# Designing Against a Proline-Rich Surface Edged with Lysines

This site poses a mixed chemical problem. The target is an antibiotic biosynthesis monooxygenase from *Mycobacterium paragordonae*, and the patch to be covered is built largely from prolines (P80, P81, P86, P87) and leucines (L79, L83). Such a surface offers flat, greasy contact but few polar handles. Around it lie the positive charges of K12, K75, K89 and R70, with E85 as a nearby negative charge. A binder must cover the greasy center without mishandling the charged rim.

Target sequence: MAVIVILELQFKPESVAAGRELMGRTLEVTRAFDGNLQTDVWVDEDDEAHWLIYEVWESIEADEAYRRFRAGEGKVTELPPLLAEPPNKKRYSTADV

The starting binder is a 63-residue miniprotein whose second and third helices supply most of the contacts.

Starting binder sequence: QSSWFENEAIEWFMDAALDWIEKYEKENAGGSSSGSSSEDAATYAWLKRMVEEYEEYKKKLNQ

In silico complex, binder last:
């Protein structure tokens, strides 16, 4: 069963360019990760520093494997200093409507 | 209030933040941390606060 993840990032205004470059490299790995079906970046039209990362994983196990990768080998140590606040993540399932 | 600790993104963020903090502390060794860069000092202060709050949360989970 597919799993939807929305990751919300708020970059410092002065760090948007660095954030864009970092996330380009980071999400290339995400899109290639086993079980990732889709990864898109949505940027708030009123705040270029406010991003939503839309991810679709083929299963909860795939999402959890990716999370373990990012907690260890795939850690993105360059990201925290670019953010104005901690990231927010929420997981959803689909509804047949 | 402290519900952001339950966010699944928090573990990877905190691990990465700890690495950045450790590097900053090494480069600004000991008590001579009157900042040469005010942005780095401000970043250090808020990352330290976030990590300390998270570490307190983790200790509750391990008791």
């Amino acid at each position: 069963m597919a799993v939807i993840v929305i990751l919300e990032l708020q970059f410092k205004p002065e760090s948007v360019a660095a954030g864009r470059e970092l996330m380009g490299r980071t999400l290339e790995v995400t899109r290639a990760f086993d079980g990732n079906l889709q990864t898109d970046v949505w940027v708030d039209e009123d705040d270029e520093a406010h991003w939503l990362i839309y991810e679709v994983w083929e299963s909860i196990e795939a999402d959890e494997a990716y999370r373990r990768f990012r907690a260890g080998e795939g850690k993105v140590t360059e990201l925290p200093p670019l953010l104005a606040e901690p990231p927010n993540k929420k997981r959803y399932s689909t509804a047949d409507v | 209030q402290s519900s952001w600790f339950e966010n699944e993104a928090i573990e990877w963020f905190m691990d990465a933040a700890l690495d950045w903090i450790e590097k900053y502390e090494k480069e600004n060794a000991g008590g001579s941390s009157s900042g040469s860069s005010s942005e780095d000092a401000a970043t250090y202060a808020w990352l330290k606060r976030m990590v300390e709050e998270y570490e307190e949360y983790k200790k509750k989970l391990n008791q």

All structures and outcomes below were computed by a prediction model, and none has been tested in the laboratory.

In the starting complex, the binder's W12, F13, A16, A17 and W20 lined one side of the interface from helix 2, while T43, W46, L47 and M50 contributed from helix 3. Each candidate below was compared with the current lead, meaning the best design so far.

## 1. I10D

I10 sits near the start of the binder's helix 2, where it made only light contact with the target's P86 and P87. The replacement exchanged a greasy side chain for a negatively charged one.

The candidate was predicted to bind about as well as the current lead, which stayed unchanged. D10 reached the target's K89 and formed a salt bridge with it, while the binder's W12 lost its contact with P87. The new charge pairing may have been offset by the lost greasy contact.

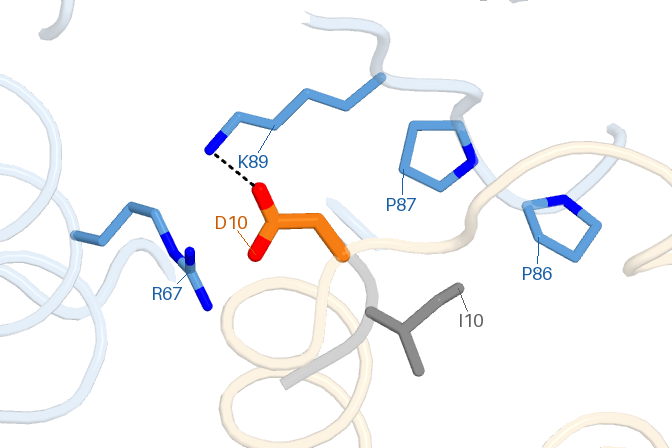
Close-up of I10D, with the old side chain in gray, the new one in orange and the target's R67, P86, P87 and K89 in blue. Dashes in these pictures mark polar contacts in a single prediction; the discussion ignores those that don't recur across predictions.

## 2. F13M

F13, also on helix 2, lay against four target residues: P80, L83, P86 and P87. Methionine is greasy too, but flexible and without an aromatic ring.

This was a poorer predicted binder, so F13 stayed. The model did not settle on a reliable position for M13, leaving its contacts uncertain. A likely reason is the loss of the flat ring, a shape that suits prolines well.

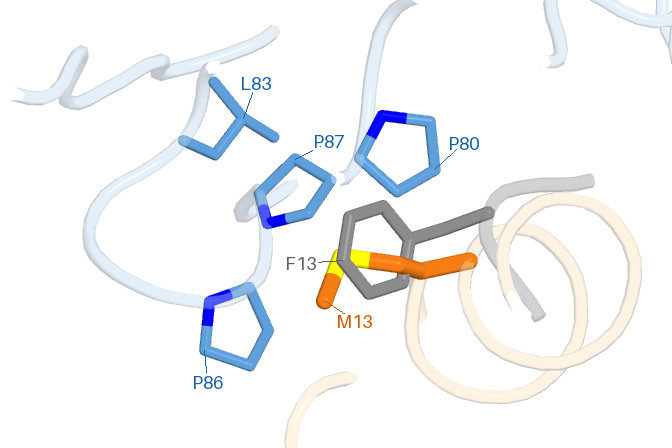
Close-up of F13M, with the old side chain in gray, the new one in orange and the target's P80, L83, P86 and P87 in blue.

## 3. F13Y

The same F13, with the same four target neighbors, was next exchanged for tyrosine, which keeps the aromatic ring and adds a hydroxyl group.

The candidate was expected to be a stronger binder and became the current lead, carrying Y13 forward. Y13 touched the same P80, L83, P86 and P87. Elsewhere in the binder, W4 gained contact with E85, I10 with P86 and L47 with P81, while A9 lost K89. The ring was preserved, and its added polarity may have suited the edge of this surface, though Y13's own list of contacts does not show why it improved on F13.

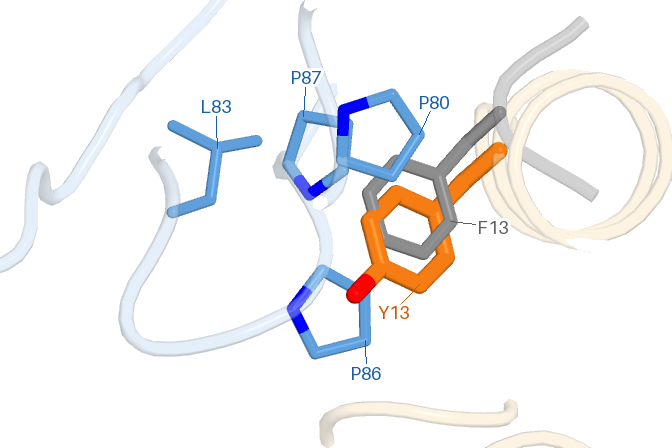
Close-up of F13Y, with the old side chain in gray, the new one in orange and the target's P80, L83, P86 and P87 in blue.

## 4. W20Y

W20, further along helix 2, rested against the target's P81. Tyrosine is also aromatic, but smaller.

The prediction was for a weaker binder, and W20 was kept. Y20 still met P81, and the binder's T43 gained a hydrogen bond to K12, yet this did not make up the difference. The smaller aromatic surface is a plausible cause.

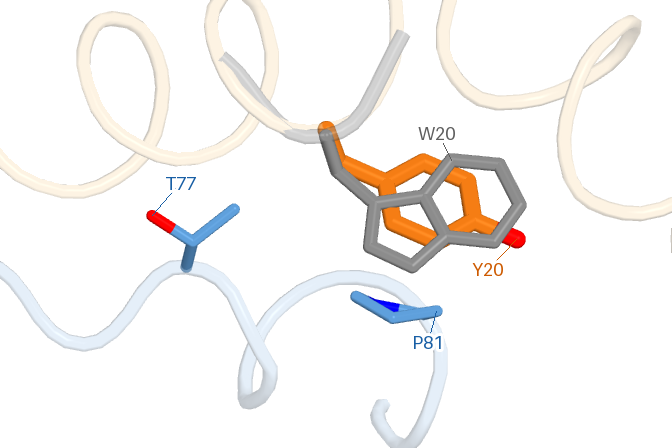
Close-up of W20Y, with the old side chain in gray, the new one in orange and the target's T77 and P81 in blue.

## 5. T43S

T43 on helix 3 was in contact with P81 in the current lead. Serine keeps the hydroxyl group but drops a methyl group.

With this replacement the design was a better predicted binder, and S43 was carried forward in a new current lead. S43 kept its contact with P81 and added two hydrogen bonds, one to K12 and one to the backbone of P81. The smaller side chain may have let the hydroxyl group settle more easily between these partners.

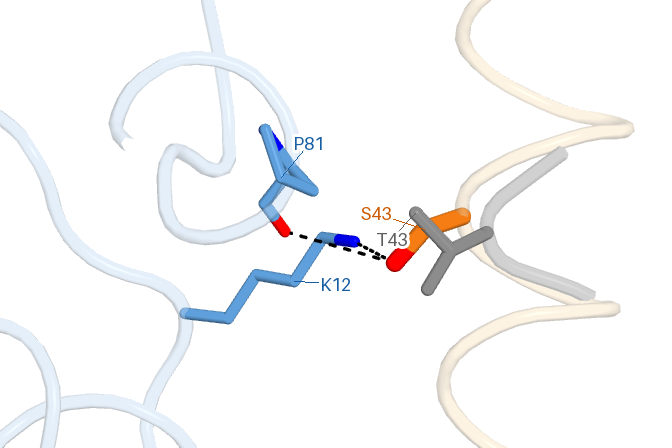
Close-up of T43S, with the old side chain in gray, the new one in orange and the target's K12 and P81 in blue.

## 6. S2L + E6K

Both S2 and E6 lie on the binder's first helix, and neither had a steady contact with the target. One replacement made a polar residue greasy; the other reversed a charge.

Together they gave a candidate expected to be a stronger binder, so L2 and K6 both joined the current lead. Neither new side chain gained a steady target contact. The contacts therefore do not explain the gain, and the pair was not separated, so neither replacement can be given the credit.

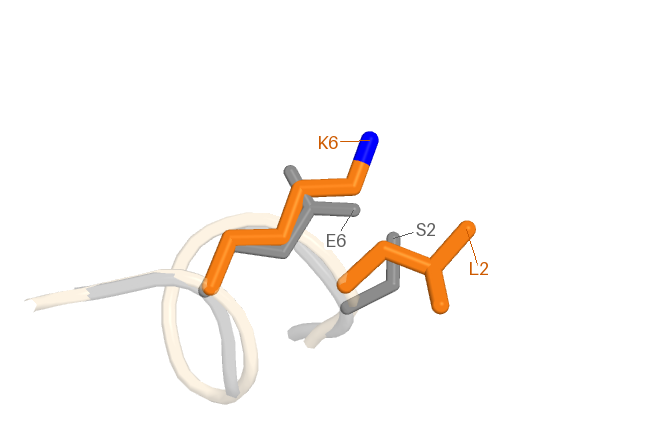
Close-up of S2L and E6K, with the old side chains in gray and the new ones in orange; no target residue is close enough to be drawn.

## 7. A16V

A16 faces the target from the middle of helix 2, touching K75 and P80. Valine is greasy like alanine, but bulkier.

The result was a weaker predicted binder, and A16 remained. V16 touched K75, P80 and also T77, but its surroundings changed: W12 lost L79, S43 lost its hydrogen bond to the backbone of P81, and N7 exchanged a hydrogen bond to the backbone of K89 for one to that of P87. W4 gained a hydrogen bond to E85. The extra bulk may have disturbed neighboring contacts that mattered more than the one it added.

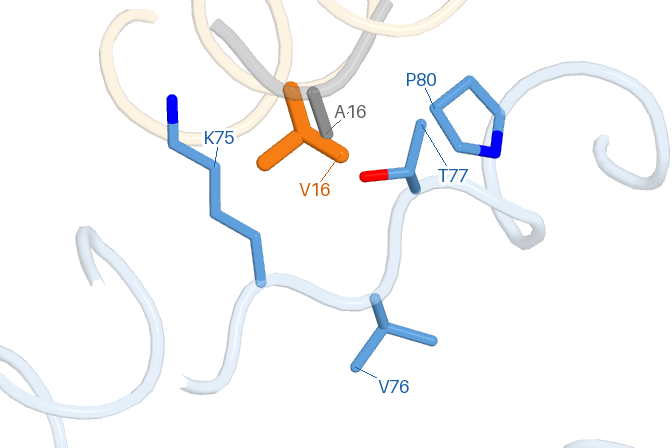
Close-up of A16V, with the old side chain in gray, the new one in orange and the target's K75, V76, T77 and P80 in blue.

## 8. S34G

S34 belongs to the flexible glycine- and serine-rich loop joining helices 2 and 3, and it had no steady contact with the target. Glycine removes its small side chain.

Predicted binding was essentially unchanged, and the current lead kept S34. G34 made no steady contact either, which fits a position away from the interface.

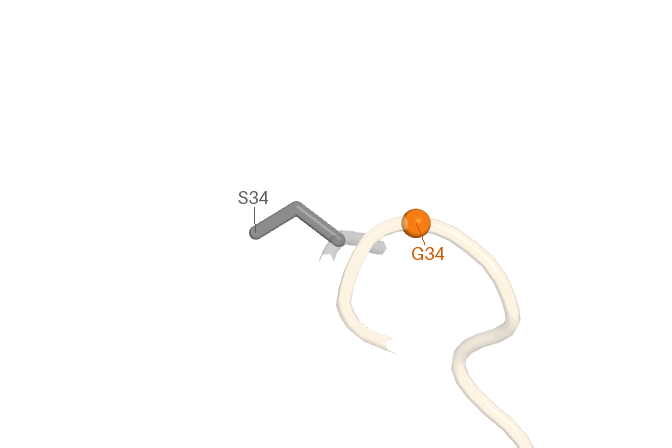
Close-up of S34G, with the old side chain in gray and the new one in orange; no target residue is close enough to be drawn.

## 9. E8D + L18K + S38A

E8, in the loop before helix 2, lay against the target's K89. L18 on helix 2 and S38 at the start of helix 3 had no steady target contact. The replacements shortened an acid, turned a greasy residue positive and removed a hydroxyl group.

This candidate was a better predicted binder, and D8, K18 and A38 all entered the current lead. Yet D8 made only slight contact with K89, K18 and A38 made no steady contact, and the binder's D15 lost a salt bridge with K75. The contacts leave the gain unexplained, and it cannot be assigned to any one of the three.

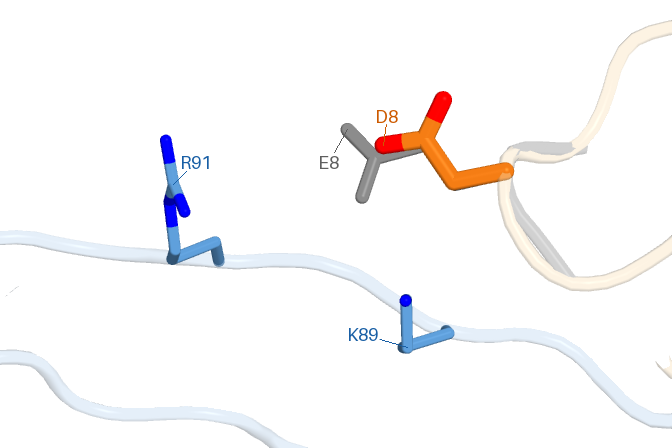
Close-up of E8D, with the old side chain in gray, the new one in orange and the target's K89 and R91 in blue.

## 10. Y13F + D15S + D19I

All three positions are on helix 2. Y13 covered P80, L83, P86 and P87; D15 had a slight contact with K75; D19 touched K75 and formed a salt bridge with it. The replacements removed one hydroxyl group and two negative charges.

The combination was expected to be a much weaker binder, and none of it was kept. F13 held the same four contacts. S15 touched K75 and made a hydrogen bond to the backbone of A71, while I19 touched K75 and T77 without a salt bridge. W20 also lost T77. Losing the negative charge opposite K75 may have contributed, but the three effects were not isolated.

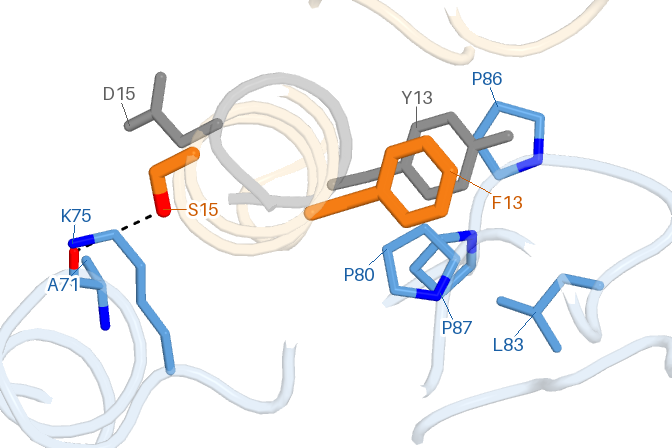
Close-up of Y13F and D15S, with the old side chains in gray, the new ones in orange and the target's A71, K75, P80, L83, P86 and P87 in blue.

## 11. D15P

D15 alone was then exchanged, starting from its slight contact with K75. Proline removes the charge and is often awkward within a helix.

The candidate roughly matched the current lead in predicted binding, and D15 was retained. P15 lay against K75. W12 gained A71 and W46 gained P86, while I10 lost P86, Y13 lost L83 and A16 lost K75. These gains and losses may have balanced.

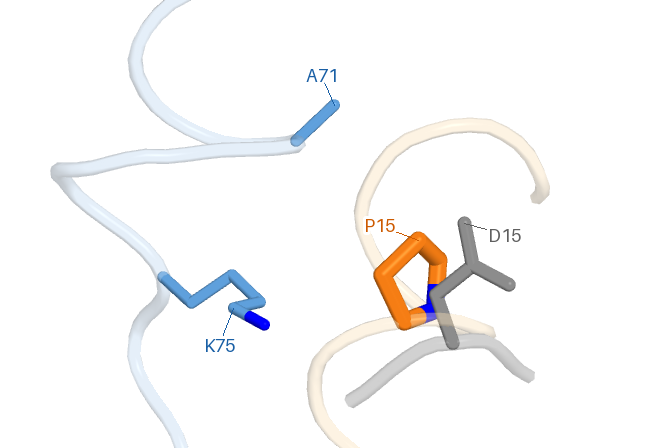
Close-up of D15P, with the old side chain in gray, the new one in orange and the target's A71 and K75 in blue.

## 12. A16R

A16 still touched K75 and P80. Arginine put a long, positively charged side chain in its place.

This was a much poorer predicted binder, so the current lead kept A16. R16 touched K75, T77 and P80, but its charge sat close to the like charge of K75. N7 and S43 lost their hydrogen bonds to the backbones of K89 and P81, and W20 lost T77. Repulsion and bulk together are a reasonable explanation.

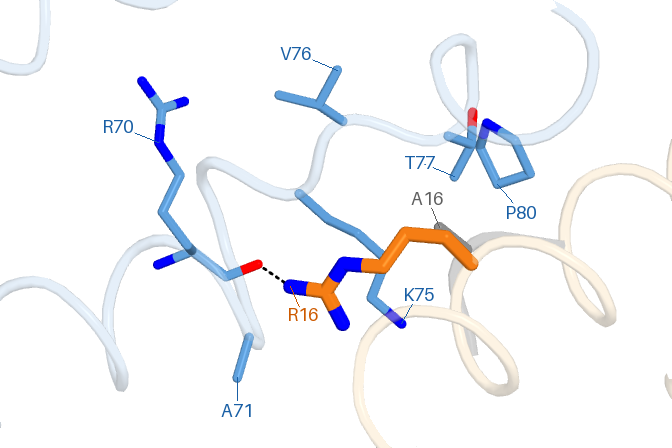
Close-up of A16R, with the old side chain in gray, the new one in orange and the target's R70, A71, K75, V76, T77 and P80 in blue.

## 13. N7R + I10L

N7, in the loop before helix 2, touched N88 and made a hydrogen bond to the backbone of K89. I10 touched P86. The first replacement added size and positive charge; the second changed only the shape of a greasy side chain.

The pair was expected to make a weaker binder, and both original residues stayed. R7 formed a salt bridge with E85, made a hydrogen bond to the backbone of P86 and still touched N88, while L10 kept P86. These contacts look favorable and do not explain the decline, nor can it be assigned to either replacement.

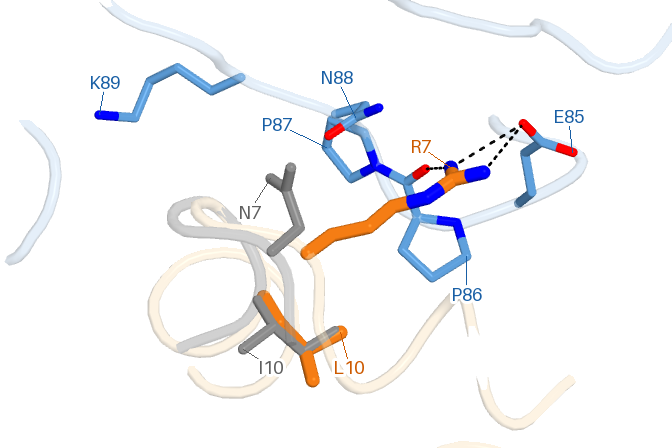
Close-up of N7R and I10L, with the old side chains in gray, the new ones in orange and the target's E85, P86, P87, N88 and K89 in blue.

## 14. Y13L

Y13 touched P80, L83, P86 and P87. Leucine is greasy but has neither a ring nor a hydroxyl group.

Predicted binding fell by a large margin, and Y13 was kept. The model gave no dependable placement for L13. As with methionine here, the missing aromatic ring is the likeliest reason.

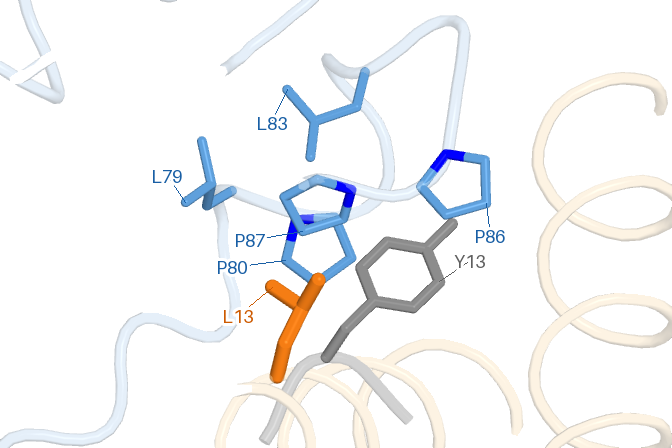
Close-up of Y13L, with the old side chain in gray, the new one in orange and the target's L79, P80, L83, P86 and P87 in blue.

## 15. I10F

I10 was in contact with P86. Phenylalanine brought a larger, aromatic side chain to the same place.

The candidate was a much poorer predicted binder, leaving the current lead as it was. F10 still touched P86, so the contacts alone do not account for the drop; the ring may simply have been too large for this position.

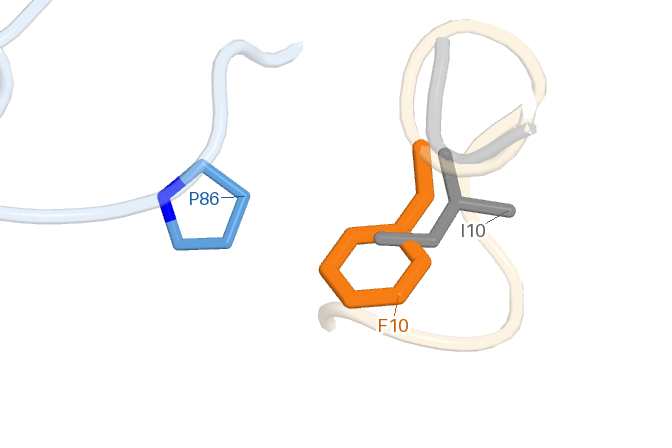
Close-up of I10F, with the old side chain in gray, the new one in orange and the target's P86 in blue.

## 16. A16V + S43D

A16 touched K75 and P80. S43 touched P81 and made hydrogen bonds to K12 and to the backbone of P81. The candidate joined a bulkier greasy residue to a negatively charged one.

It was expected to be a weaker binder, and neither replacement was adopted. V16 touched T77 and P80, while D43 formed a salt bridge with K12 and kept P81 but lost the backbone hydrogen bond. D8 gained contact with K89 and D15 a salt bridge with K75, whereas W12 lost L79 and Y13 lost L83. V16 had also looked unfavorable alone, so its bulk may again have played a part; the effect of D43 remains unknown.

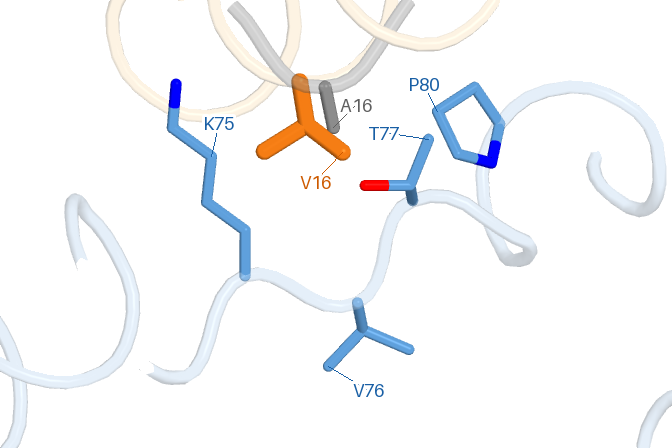
Close-up of A16V, with the old side chain in gray, the new one in orange and the target's K75, V76, T77 and P80 in blue.

## The Overall Best Design

The best design was the one reached with E8D + L18K + S38A, which also carried F13Y, T43S and S2L + E6K. It was a far better predicted binder than the starting design.

Final binder sequence: QLSWFKNDAIEWYMDAAKDWIEKYEKENAGGSSSGSSAEDAASYAWLKRMVEEYEEYKKKLNQ

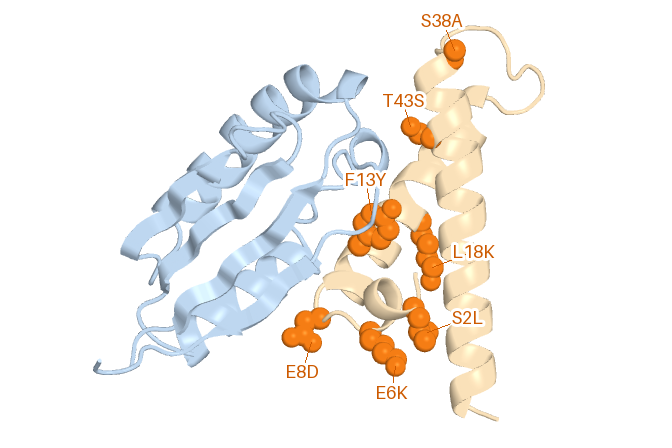
The whole final complex, with the target in pale blue, the binder in pale orange and the side chains that differ from the start as orange spheres.

## What This Target Wants from a Binder

The predictions favor an aromatic residue at binder position 13, against the target's P80, L83, P86 and P87. Tyrosine was preferred to phenylalanine, while methionine and leucine fared worse. At position 20, tryptophan was favored over tyrosine beside P81.

Position 16 favors a small side chain: valine was unfavorable, and arginine, close to K75, much more so. Position 43 favors serine over threonine, with hydrogen bonds to K12 and the backbone of P81; aspartate there was tried only alongside V16. At position 10, isoleucine was predicted to be far better than phenylalanine. Aspartate was neutral there in an early version, and leucine was tested only with N7R.

An acid at position 19 can pair with K75, and losing it coincided with a large predicted decline, though two other replacements were made at the same time. Position 15 appears more tolerant, since proline was neutral there. W12, A17, W46, L47 and M50 also line the final interface, but were never varied, so their importance is inferred from contacts alone.

The broader pattern is to cover the prolines with well-placed aromatic rings, keep position 16 small, and avoid placing positive charge beside K75. New contacts alone were a poor guide: several candidates gained them and were still predicted to bind less well, while some gains came from replacements with no steady target contact at all.